Design review of an antibody Fv against a DUF2789 protein

The target is a DUF2789 domain-containing protein from Pseudomonadota.

Target sequence: METQFHTMENLFLQLGLKNDAYAIRRFIEIHRLQDDENIEDALFWSPNQAAFLRECLTADSDWAEVVDQLSAQLRV

Starting Fv, with VH and VL each numbered sequentially: VH: QVQLVQSGAEVKKPGSSVKVSCKASGYTFTDYYIHWVRQAPGQGLEWMGEIFPKEDDPDYNQRFKGRVTITADESTSTAYMELSSLRSEDTAVYYCARGLVTNTSLFYIWGQGTLVTVSS VL: DIVMTQTPLSLSVTPGQPASISCRSSQSLLSFLGITFLHWYLQKPGQSPQLLIYEVSNRASGVPDRFSGSGSGTDFTLKISRVEAEDVGVYYCMQATPYQSTFGQGTKLEIK

The predicted pose of the binder on its target:
Amino acid sequence: METQFHTMENLFLQLGLKNDAYAIRRFIEIHRLQDDENIEDALFWSPNQAAFLRECLTADSDWAEVVDQLSAQLRV
Amino acid sequence: QVQLVQSGAEVKKPGSSVKVSCKASGYTFTDYYIHWVRQAPGQGLEWMGEIFPKEDDPDYNQRFKGRVTITADESTSTAYMELSSLRSEDTAVYYCARGLVTNTSLFYIWGQGTLVTVSS
Amino acid sequence: DIVMTQTPLSLSVTPGQPASISCRSSQSLLSFLGITFLHWYLQKPGQSPQLLIYEVSNRASGVPDRFSGSGSGTDFTLKISRVEAEDVGVYYCMQATPYQSTFGQGTKLEIK
């Protein structure tokens, strides 16, 4: 069983965002990534949010999976 | 230039309501939260609530117990804060402020403030 | 609710001397791998508040490097290495959760 710490809800909490299901869906609807844009480079993050995402992608494979899921959803 | 321009000062009697406007320009109004913050004379800042204009989905500081209503009008790029059942302790300068594109409460752009005076 | 407590509430400083303002939260603003949403605002006399420091230690655009922020957990500090006349006003710390923001009571800085 996967630990419940590395969830989309907890990722949003760490980013300082509203993390209920409605808020997450709204975030995804408003924020779009271009096909060649990395999520950690998007202009809608603060510098510290971008740095956190970069660390998630390089240092923690469980967070990397959650961030990749978000990245995929922002491209739809 | 990104700016928030608020309606003028108001004098109100106890028990009445006030509606303060905050007109946004220089950016895409529906992409950013608008927050409301008040400051009583000689006192500190108090966060009242927020709205995301596109969804018209406000969140309120529970301290106001349903006396505050925050709305947004996309067609005029204007947010509103209405405070009802006014008391003398509601005398304050009311500010609107723009957050980031995300819902992070980081108030970069502030309106000029609207003085609301509640007196008999 | 998270209560933010500032000390001192009033400061009188000789120009060119340092100043330090403390901000303490009633609950840890702990973020193990994330961000601490603790911000500082300056309200100059007769003006709207302006962002000074965001996320503990980052200076907002146009803020001089004599301003610095630090801290973690419950304890945060704003420092001015050399106070200038234009620094007069009231300094507020603020914590921001996604569902509520709360300000400290403010620290008034005056020039001797």

All structures and outcomes here are a model's predictions, and none has been checked by experiment.

Round 1 tries VH D31W with VL E55N+P98T, and the model finds the variant much less likely to bind. In the starting design, VL E55 hydrogen-bonds to target S46 and N48, VL P98 rests against target G16, L17 and K18, and VH D31 only grazes target I30. The variant cannot be placed reliably, so no single swap can be blamed.

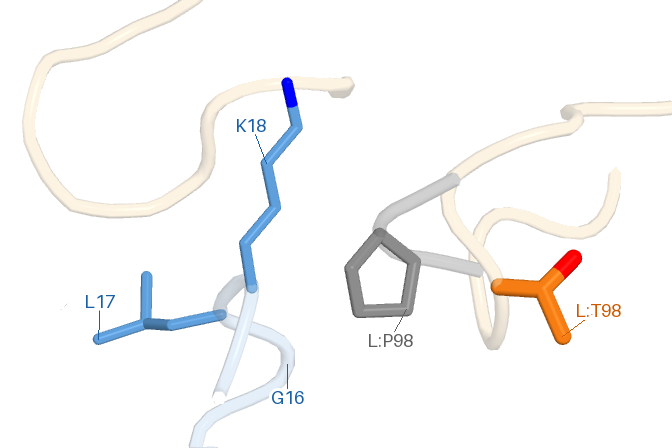
VL P98T overlaid on the earlier pose beside target G16, L17 and K18, with the old side chain gray, the new one orange and target residues blue. The close-ups each come from a single predicted structure, whose polar contacts are dashed; the discussion ignores those that don't recur across predictions.

Round 2, VH F52W+E55Q with VL N58H, leaves the predicted chance of binding about the same. VH W52 covers target R26 and I30 as the phenylalanine did. VH Q55 removes a negative charge near target E29 but loses a hydrogen bond to target Y22, while VL H58 gains contacts with target P47 and N48. Gains and losses may cancel, and the starting design remains the incumbent.

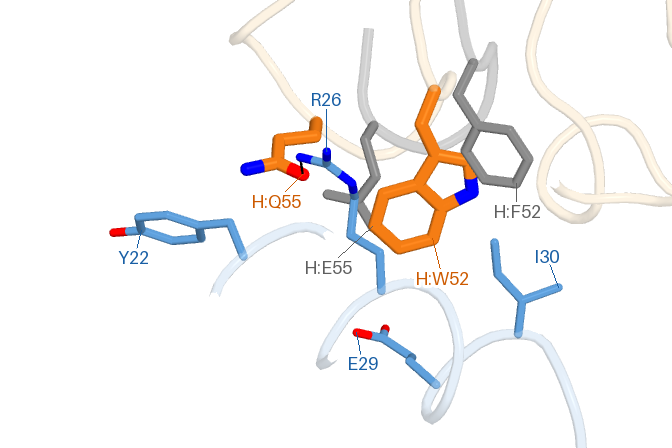
VH F52W+E55Q with target Y22, R26, E29 and I30.

In round 3, VL I35L makes binding more likely, by the model. The leucine keeps contact with target N48 and trades target Q49 for target F52. Branching farther from the backbone probably helps it meet that aromatic ring. This design becomes the incumbent.

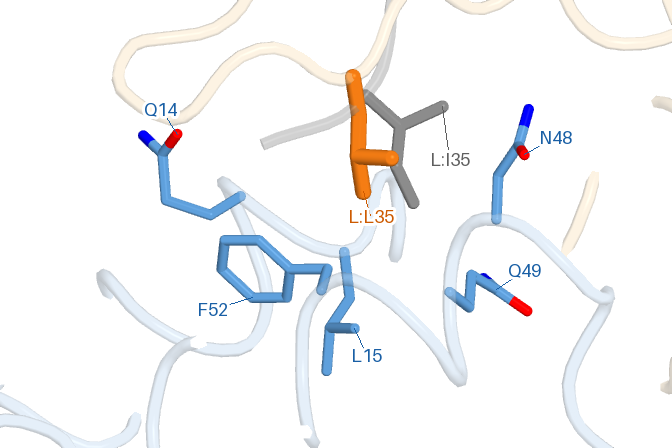
VL I35L among target L15, N48, Q49 and F52.

Round 4 combines VH Y33F with VL L35I+Y99S, and predicted binding becomes far less likely. The swaps undo the leucine, remove a hydroxyl from VH Y33, and discard VL Y99, which lies against target K18 and hydrogen-bonds to target N19 and D20. With no dependable pose for the variant, its new contacts are unknown.

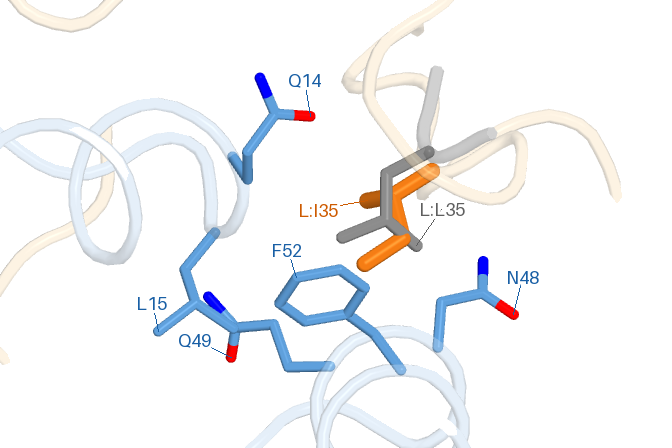
VL L35I beside target N48, Q49 and F52.

Round 5, VH D31E+K54L with VL P98G, is less likely to bind in the model. Again the pose is uncertain. Neither VH position has much contact in the incumbent, so suspicion falls on replacing the rigid proline beside target G16 to K18 with flexible glycine, though that swap is not isolated.

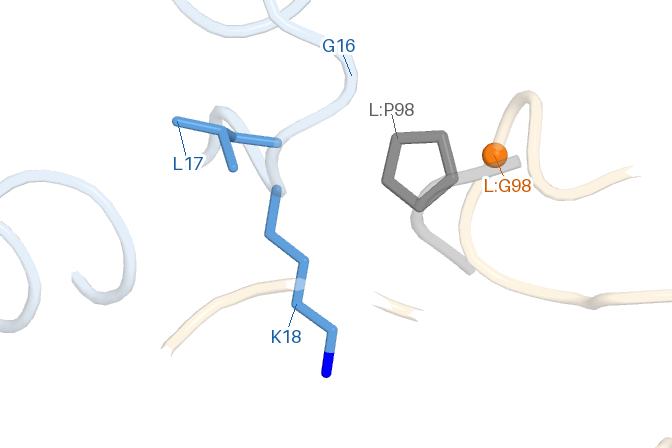
VL P98G overlaid on the earlier pose, with target G16, L17 and K18.

Round 6 brings VH E55D with VL S31R+F32L, which the model rates more likely to bind. The shorter VH D55 keeps a salt bridge to target R26 and no longer sits close to target E29, plausibly easing repulsion. VL R31 hydrogen-bonds to the backbone of target L13, and VL L32 reaches target F52 and W63 while retaining its backbone bond to target Q14. All three swaps carry forward and share the credit.

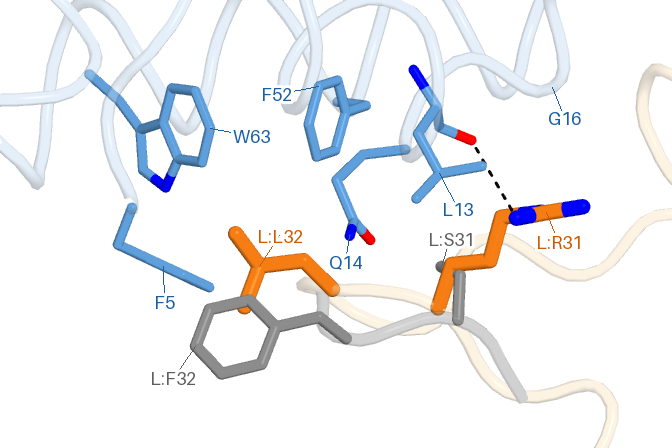
VL S31R+F32L with target F5, L13, Q14, F52 and W63.

With VH V101K+T102D and VL R31S in round 7, the modelled likelihood of binding drops steeply. VH D102 loses the threonine's packing against target F44, VH K101 finds no salt bridge, and VL S31 gives up the bond to target L13. Unpaired charges near a largely nonpolar patch may be costly, but the VL reversal could matter too.

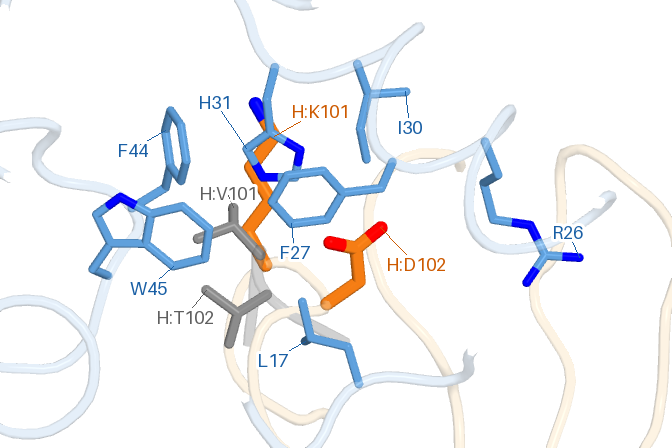
VH V101K+T102D near target F27, I30, H31 and F44.

Round 8 tests VL Y54V alone and yields a design predicted less likely to bind. This framework tyrosine lies against target P47, whereas valine makes no lasting contact. Aromatic rings pair well with proline, and valine appears too short to span the gap.

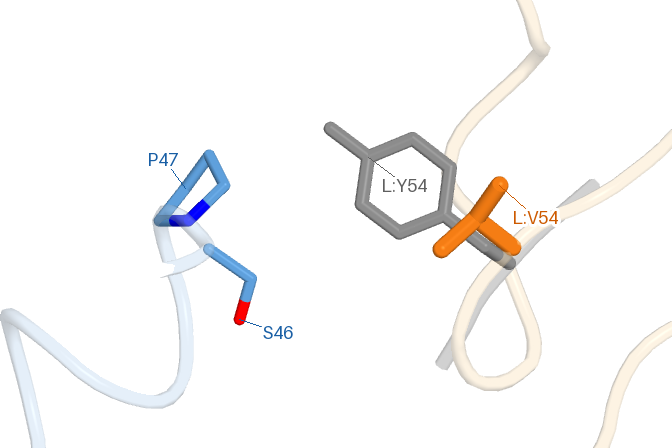
VL Y54V beside target S46 and P47.

For round 9, VH Y33F+D55E with VL Y99S, the model judges binding less likely. VH F33 cannot make the tyrosine's hydrogen bond to target R26, and VH E55 touches that arginine without the salt bridge. VL S99 loses the bonds to target N19 and D20 and only brushes target K18. Several polar contacts vanish together, leaving their separate costs unclear.

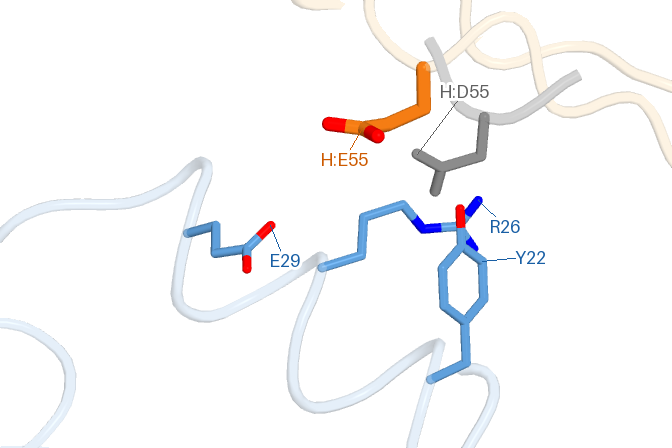
VH D55E with target Y22, R26 and E29.

Round 10, VH T102A, is about as likely to bind as the incumbent, by the model. Alanine has only faint contact with target F44, but neighbouring VH N103 settles against target F27, perhaps compensating. The threonine stays, although it seems dispensable here.

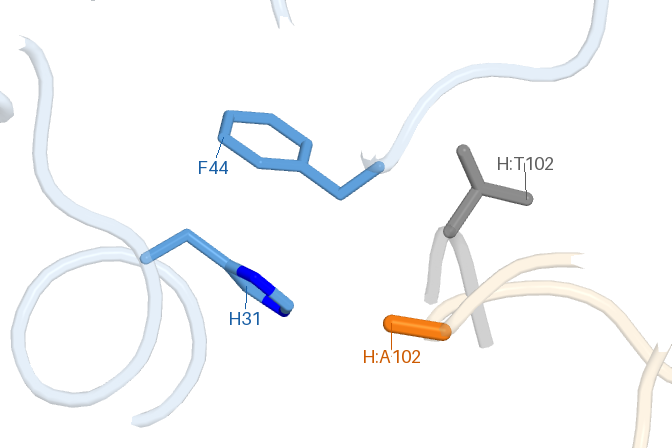
VH T102A near target H31 and F44, with the old binder overlaid on the new pose.

Round 11 pairs VH D57G with VL L33F, and the computed chance of binding rises. VL F33 keeps the leucine's contacts with target F52 and E55 and extends to target C56, while VH G57 gives up a salt bridge to target R26. The larger ring may outweigh that loss, or glycine may help its loop in a way the contacts do not reveal. Both swaps enter the incumbent.

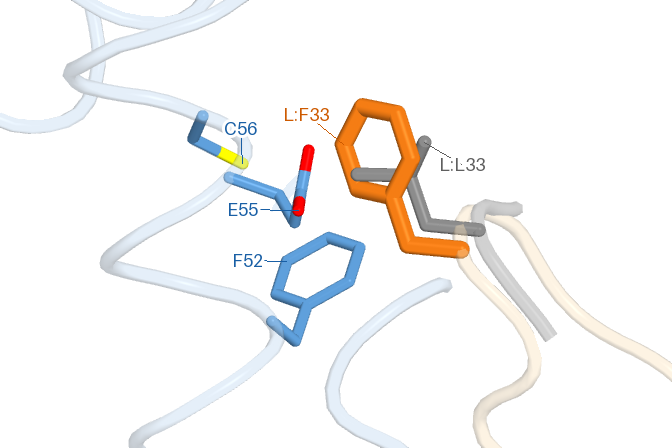
VL L33F against target F52, E55 and C56.

Round 12, VL L32V+L35I+Y99D, comes out of the model much less likely to bind. VL V32 loses target W63 and scarcely reaches target F5 and Q14. VL I35 loses target L15 and F52, and VL D99 holds no stable contact. The two beta-branched residues seem to lack leucine's reach into this hydrophobic surface.

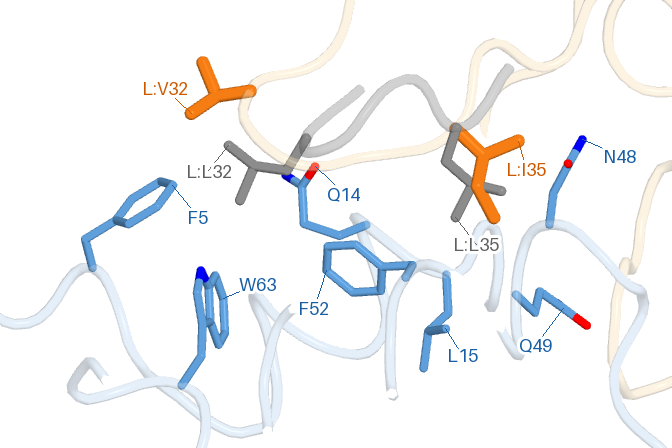
VL L32V+L35I with target F5, Q14, L15, F52 and W63.

In round 13, VH D55F with VL F33L lowers the predicted likelihood of binding. VH F55 lies across target R26, E29 and I30 but cannot form the salt bridge, and VL L33 falls short of target C56. The added VH packing apparently does not repay these combined losses.

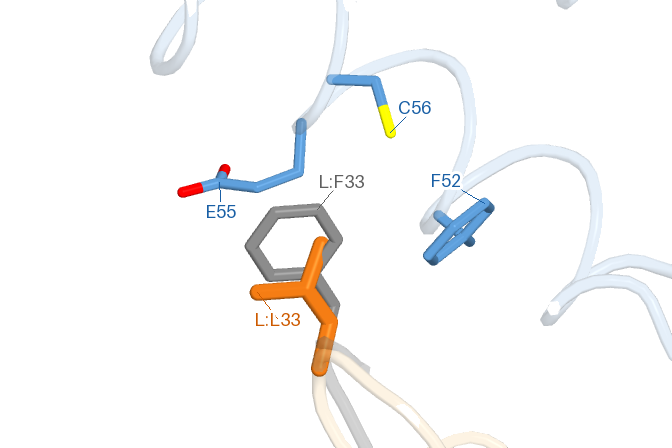
VL F33L beside target F52, E55 and C56.

Round 14 isolates VL Y99D, and the model considers it less likely to bind. Aspartate loses the ring's contact with target K18 and the hydrogen bonds to target N19 and D20, and the latter's negative charge may also repel it. The setback is smaller than in round 12, suggesting that the other swaps there added harm of their own.

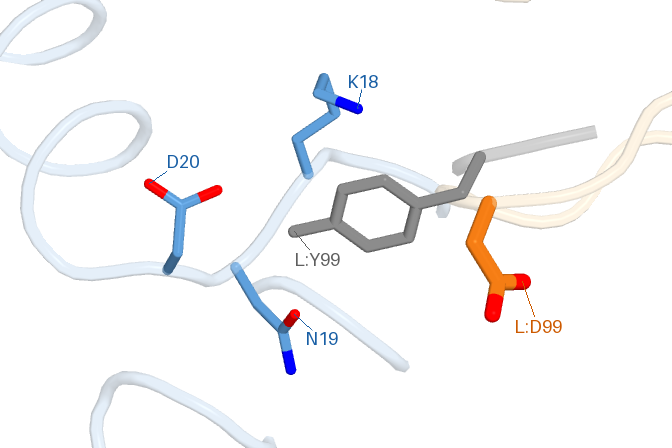
VL Y99D with target K18, N19 and D20.

Round 15 joins VH N103R to VL Y99R, making binding far less likely by the model. VH R103 gains contact with target S46 and Q49, yet VL R99 finds no steady partner. Serine, aspartate and arginine all fail to reproduce the tyrosine's contacts, which suggests that its shape and hydroxyl matter more than charge. The share due to VH R103 is unresolved.

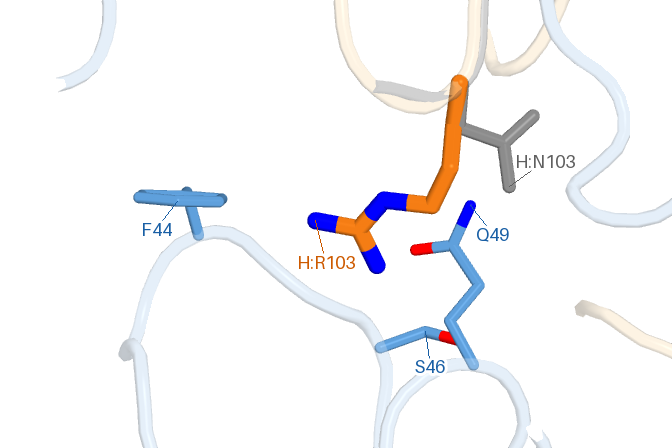
VH N103R near target F44, S46 and Q49.

The best design is the incumbent from round 11, carrying VH E55D+D57G and VL S31R+F32L+L33F+I35L. It is predicted to be far more likely to bind than the start, with moderate confidence in the modelled interface.

Final sequence: VH: QVQLVQSGAEVKKPGSSVKVSCKASGYTFTDYYIHWVRQAPGQGLEWMGEIFPKDDGPDYNQRFKGRVTITADESTSTAYMELSSLRSEDTAVYYCARGLVTNTSLFYIWGQGTLVTVSS VL: DIVMTQTPLSLSVTPGQPASISCRSSQSLLRLFGLTFLHWYLQKPGQSPQLLIYEVSNRASGVPDRFSGSGSGTDFTLKISRVEAEDVGVYYCMQATPYQSTFGQGTKLEIK

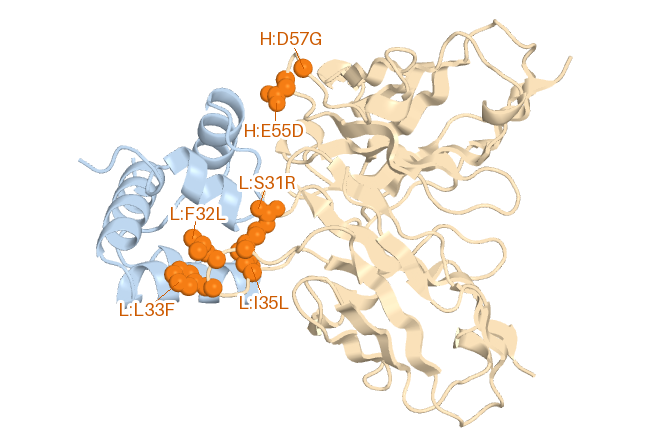
The whole final complex, with the target pale blue, the binder pale orange and side chains that differ from the start as orange spheres.

The predictions favor a hydrophobic first VL CDR loop spread over target F5, L15, F52, C56 and W63, with leucine at VL 32 and 35 and phenylalanine at VL 33, flanked by VL R31 bonding to the target backbone. Of these, only VL L35 is supported by a lone swap. They also favor keeping VL Y99 on target K18 to D20 and VL Y54 on target P47, each backed by a single-swap comparison.

On less direct evidence, the predictions favor retaining VL P98 against the target loop, VL E55 bonded to target S46 and N48, and VH Y33 and a short acid at VH 55 on target R26. VH E50 and D59 pair with target K18 but are never varied. VH 57 can do without its salt bridge, at least alongside VL F33, and VH 102 tolerates alanine. The swaps to avoid, by the model, are those that shrink or charge the contacting VL tyrosines and, more tentatively, those that put beta-branched residues at VL 32 and 35 or charges at VH 101 and 102.